Minibinder mutations against a Halomonas phage protein

A leucine on a target strand, flanked by a histidine and a valine, lay at the centre of this site on a phage protein from Halomonas. The binding effects and structures described here were predicted by computation, and none was measured in a laboratory.

Target sequence, possibly a single domain: MTEKLTIDEAARIAEEAFAPYECKTKEVDDGDLLKVAVDVNGHLVDVNDLHKDIFTDKEVFLSKLELARQRMSDIGADFGEWRTG

Starting 63-residue binder: NSFSEEEIKELLRENRKALMEAWLDGVFDEMLKKIAEEAGAEDPDEVAERMYEIHERYFFYRV

The binder's first helix lay across target K24, K26, K35, A37 and D39, while its terminal strand paired backbone to backbone with target L44 (that leucine), D46 and N48. Each mutant was made from, and compared with, the best design so far. Mutations were carried forward only where stated.

1. Y to R at position 61 and R to A at 62 changed the binder's strand. Y61 had touched target V45, R71 and I75, and R62 had formed a salt bridge with target D46. Predicted affinity decreased. The binder shifted, with R61 reaching target D49 and A62 meeting target L50, suggesting that the old side chains helped align the strand.

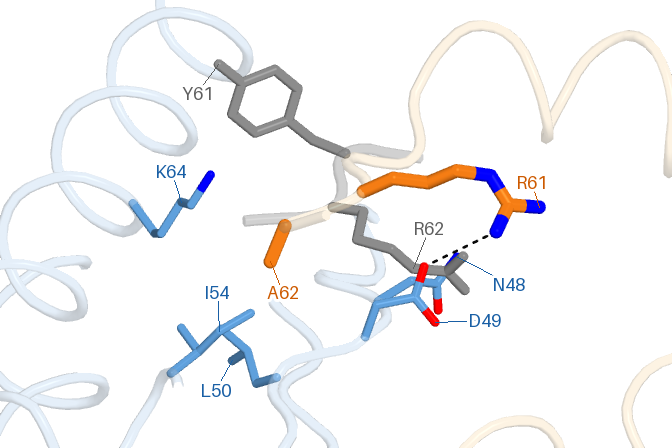
Y to R at 61 and R to A at 62, with the old binder overlaid on the new pose, old side chains gray, new ones orange, and target residues including D49 and L50 blue. Each close-up shows one of several predicted models, with close polar atoms joined by dashes; the text follows the consensus of the predictions, so the two can differ.

2. L to A at position 24 came with F to W at 60. L24 had rested against target K24, K26, K35 and A37, and F60 against target L44 and D46. The modelled interface deteriorated sharply. W60 kept both partners, but A24 lost target K35 and A37, probably leaving nonpolar surface uncovered.

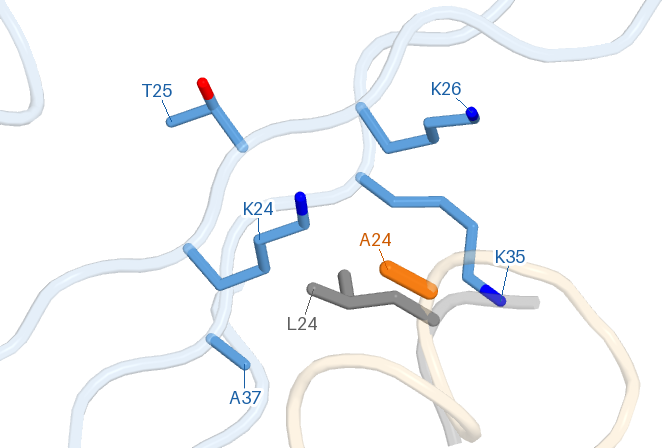
L to A at 24, near target K24, K26, K35 and A37.

3. L to D at position 24 replaced the same leucine, and Y to S at 58 altered a residue with a backbone hydrogen bond to target H43. Predicted binding was much weaker. In a shifted pose, D24 paired with target K24 and S58 had no lasting contact. A salt bridge apparently could not offset the lost packing.

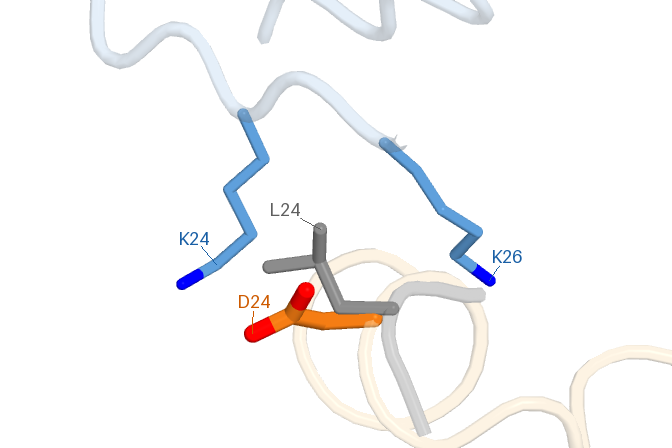
L to D at 24, near target K24 and K26, with the old binder overlaid on the new pose.

4. W to L at position 23 removed a ring touching target K35, A37, L44 and D46, while R to K at 62 changed the partner of target D46. Predicted affinity fell steeply. L23 reached only target L44 and D46, and K62 lost the salt bridge despite keeping the charge. Reduced reach may have hurt at both positions.

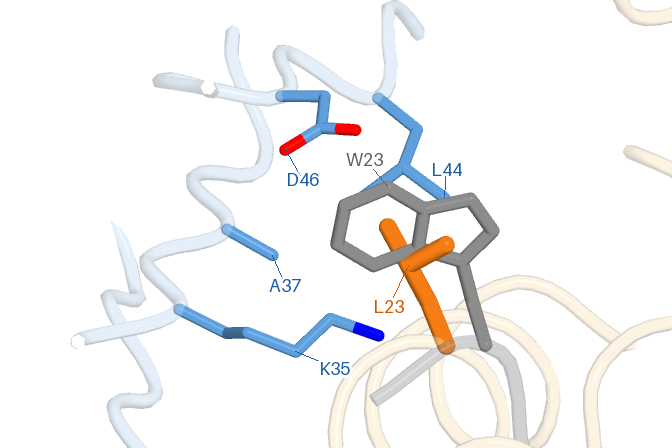
W to L at 23, beside target K35, A37, L44 and D46.

5. E to A at position 21 and R to V at 62 replaced the salt-bridge partners of target K24 and D46, respectively. The modelled interaction got weaker. The binder moved, leaving A21 free and V62 against target D49, so the charge pairs may have helped position it.

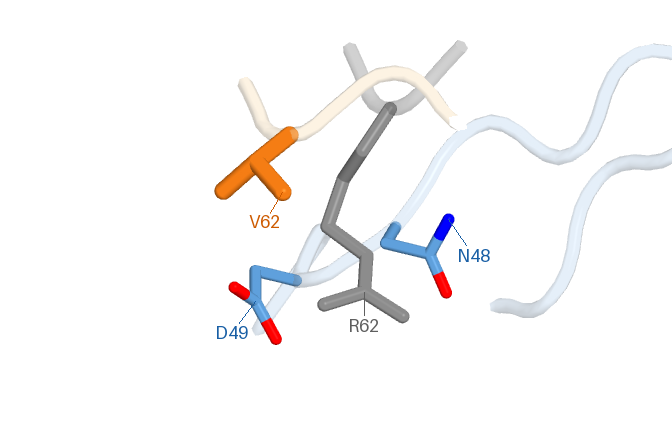
R to V at 62, near target N48 and D49, with the old binder overlaid on the new pose.

6. R to N at position 16 accompanied K to L at 17. R16 had formed a salt bridge with target D39, and K17 had grazed target E22. Predicted affinity increased, and both mutations were carried forward. N16 hydrogen-bonded to target D39 and the backbone of G42 and H43, while L17 settled against target E22, K24 and D39. The short amide's bonds, the added packing or both could explain the gain.

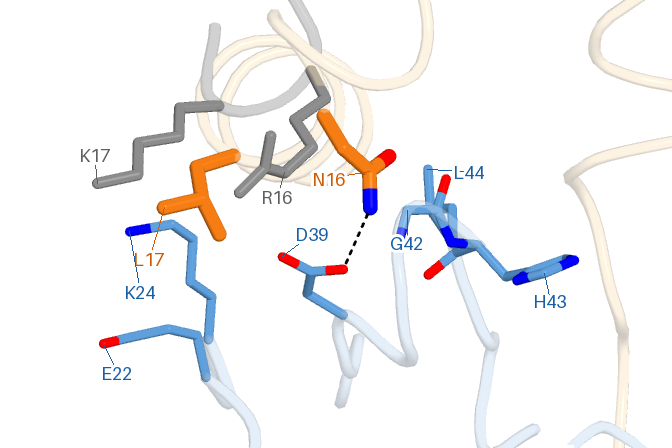
R to N at 16 and K to L at 17, near target E22, K24, D39, G42 and H43.

7. Y to H at position 58 and F to W at 59 changed residues with backbone bonds to target H43 and L44, respectively. Predicted binding was weaker. W59 preserved its contacts, but H58 only brushed target H43. Binder N16 also lost its bonds to the target backbone, a possible indirect cost.

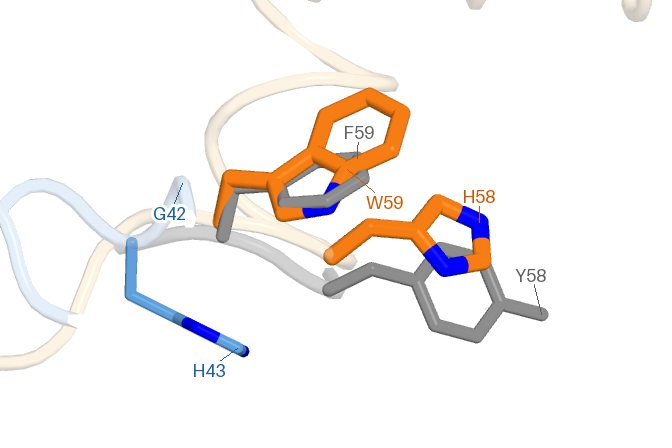
Y to H at 58 and F to W at 59, beside target G42 and H43.

8. N to Y at position 16 replaced the amide bonded to target D39, G42 and H43, and D to Q at 25 neutralized the partner of target K26. The modelled interface deteriorated. Y16 bonded only to target D39, and Q25 exchanged the salt bridge for a hydrogen bond. Either loss could have mattered.

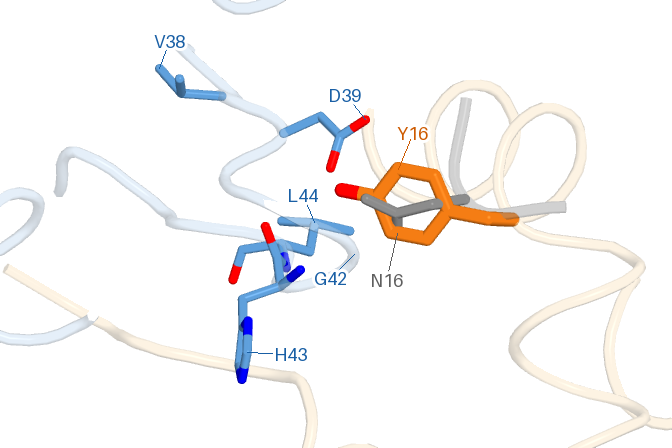
N to Y at 16, near target D39, G42 and H43.

9. N to K at position 16 changed that amide again, while L to Y at 24 replaced the leucine lying among the target lysines. Predicted affinity decreased greatly. The binder could not be placed reliably, so no contacts were available to explain the result.

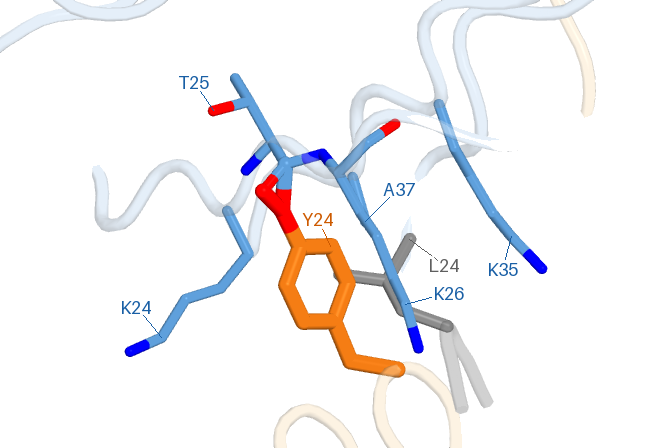
L to Y at 24, with target K24, K26, K35 and A37.

10. N to S at position 1, outside the interface, came with W to Y at 23, where the ring had covered target K35, A37, L44 and D46. The modelled interaction got stronger, making this mutant the best design so far. Y23 lay against target L44 and D46 and added a hydrogen bond to the latter. That bond was the likelier cause, since S1 remained free, although neither mutation was tested alone.

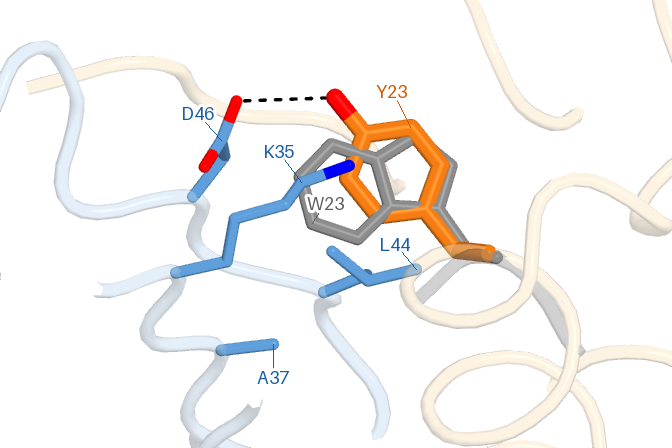
W to Y at 23, beside target K35, A37, L44 and D46.

11. V to A at position 47 and R to Y at 50 altered binder residues in the third helix that had no steady target partners. Predicted affinity was essentially unchanged. The replacements also stayed clear of the target, which probably explained the indifference.

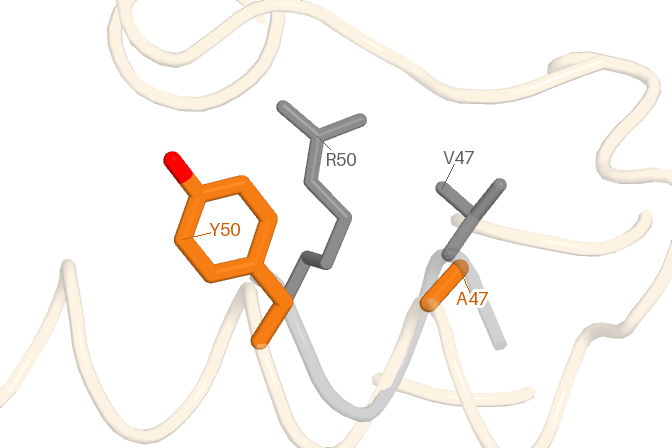
V to A at 47 and R to Y at 50, with no target residue close enough to draw.

12. E to R at position 10 and M to R at 31 also changed residues away from the interface. The modelled interaction held about level. Neither arginine engaged the target, and the extra positive charge seemed to matter little.

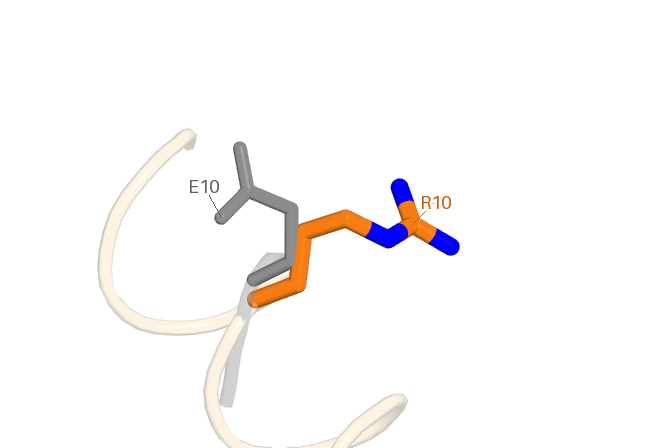
E to R at 10, with no target residue nearby.

13. M to E at position 20 was paired with E to L at 21. M20 had spanned target K24, A37, V38, D39 and L44, and E21 had touched target K24. Predicted binding was far weaker. E20 lost target V38 and D39, and L21 found no partner. A carboxylate probably suited this partly nonpolar patch poorly, especially beside an aspartate.

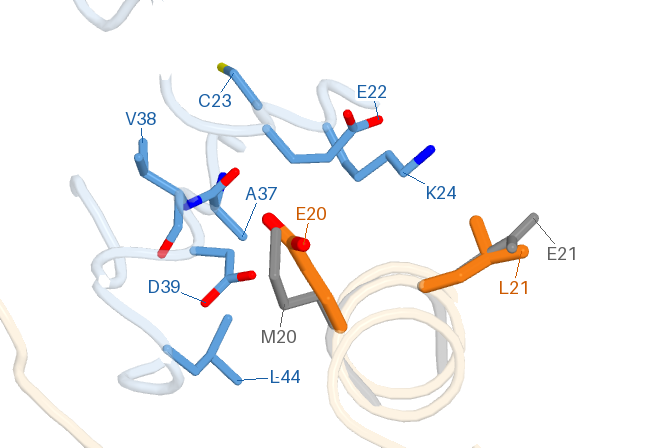
M to E at 20 and E to L at 21, near target K24, A37, V38, D39 and L44.

14. Y to G at position 23 removed the ring on target L44 and D46, and Y to F at 61 modified the one on target H43, V45 and I75. The modelled interface deteriorated severely. F61 retained its contacts, whereas G23 merely skimmed target K35. The missing ring, perhaps with glycine's tendency to loosen helices, was the more plausible cause.

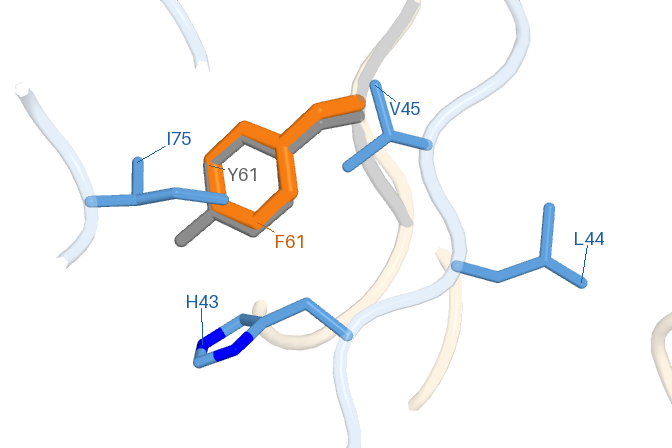
Y to F at 61, beside target H43, L44, V45 and I75.

15. F to A at position 28 and F to Q at 60 replaced rings near target L44. F28 had grazed it, while F60 had covered it and target D46. Predicted affinity dropped substantially. A28 lost contact, Q60 scarcely reached the leucine, and binder Y23 lost its hydrogen bond, suggesting that these rings supported one another.

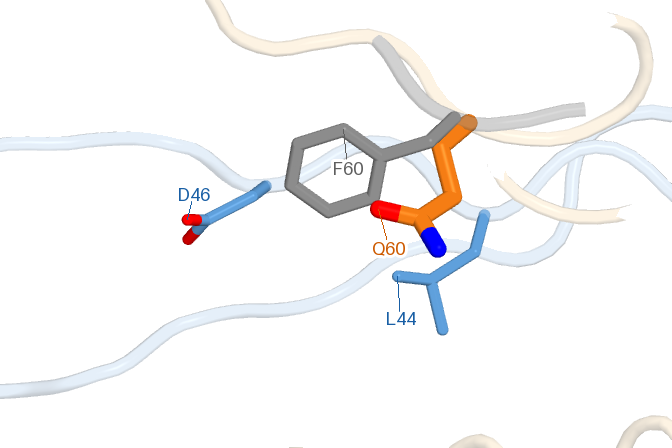
F to Q at 60, near target L44 and D46.

16. L to Q at position 24 changed the leucine spanning target A37 and the neighbouring lysines, and F to Y at 28 changed the ring skirting target L44. The modelled interaction weakened. Q24 bonded to the backbone of target K24 and K35, while Y28 had no stable contact. Binder Y23 and F60 each lost some packing, which may have outweighed the new bonds.

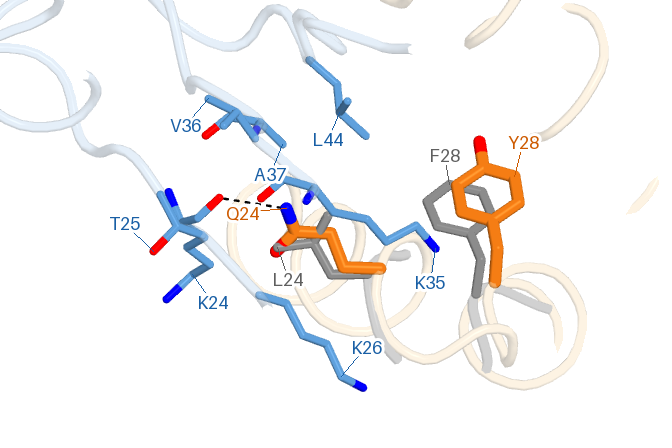
L to Q at 24 and F to Y at 28, near target K24, K35, A37 and L44.

17. F to I at position 28 and F to W at 60 revisited the phenylalanines beside target L44. Predicted binding was weaker. I28 still grazed the leucine, but W60 left it and hydrogen-bonded to target D46. The larger ring possibly fitted less well here.

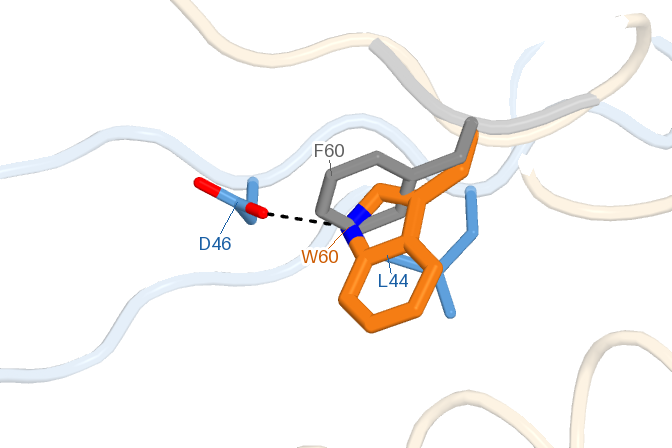
F to W at 60, beside target L44 and D46.

18. F to I at position 60 and R to N at 62 replaced the ring on target L44 and D46 and the arginine paired with that aspartate. The modelled interaction got much weaker. I60 touched only the leucine, N62 made only glancing contacts, and binder V63 lost its backbone bond to target N48. The strand's end had probably loosened.

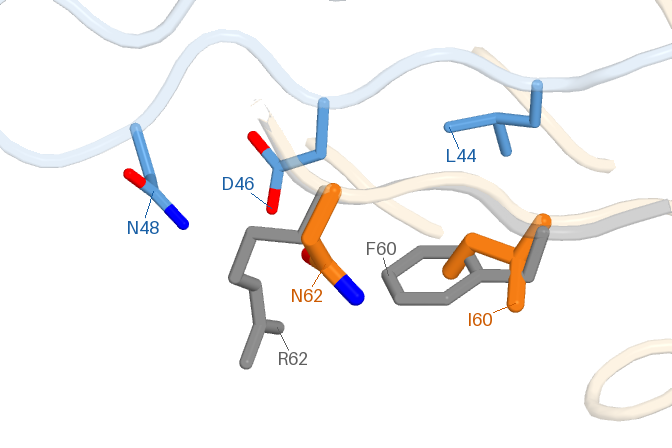
F to I at 60 and R to N at 62, near target L44, D46 and N48.

19. Y to K at position 23 replaced the tyrosine covering target L44 and bonded to target D46, while F to L at 28 altered a marginal contact with that leucine. Predicted affinity decreased sharply. K23 hardly reached target K35 and L44, and L28 lost contact. Lysine formed no salt bridge with the aspartate and apparently could not stand in for a ring.

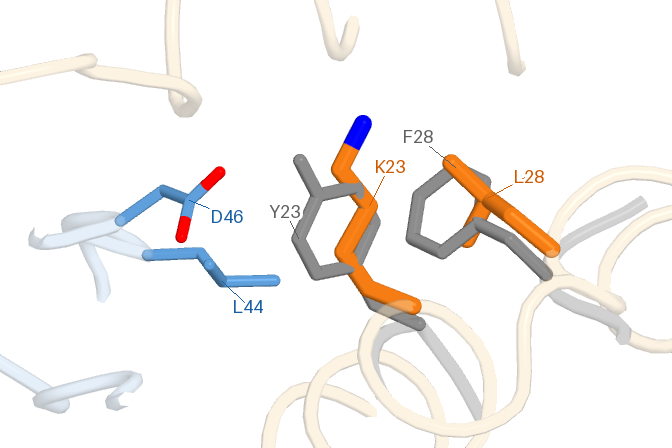
Y to K at 23 and F to L at 28, beside target L44 and D46.

Mutant 10 was the best overall, with far stronger predicted binding than the start and a confidently modelled interface. It carried N to S at position 1, R to N at 16, K to L at 17 and W to Y at 23.

Final sequence: SSFSEEEIKELLRENNLALMEAYLDGVFDEMLKKIAEEAGAEDPDEVAERMYEIHERYFFYRV

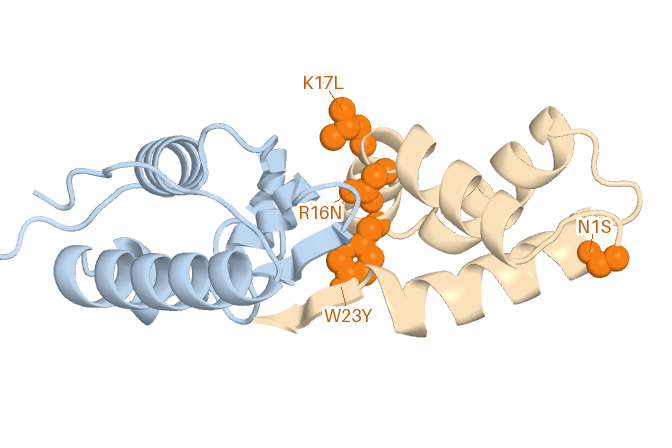
The final complex, with the target pale blue, the binder pale orange and side chains differing from the start as orange spheres.

Because mutations came in pairs, preferences at single positions remained inferences. On the binder's first helix, the predictions favored a short amide at 16 for target D39 and the nearby backbone, with nonpolar L17, M20 and L24 covering target A37 and the carbon stems of charged side chains. They also favored an aromatic at 23, preferably tyrosine, over target L44 and D46, and retained acids at 21 and 25 facing target lysines.

On the binder's strand, the predictions favored backbone pairing through V63, phenylalanine at 60 over target L44, an aromatic at 61 against target V45 and I75, and arginine at 62 for target D46. They disfavored shrinking, enlarging or adding polarity to position 24, placing an acid at 20, removing the rings at 23 or 60, and using tryptophan at 60.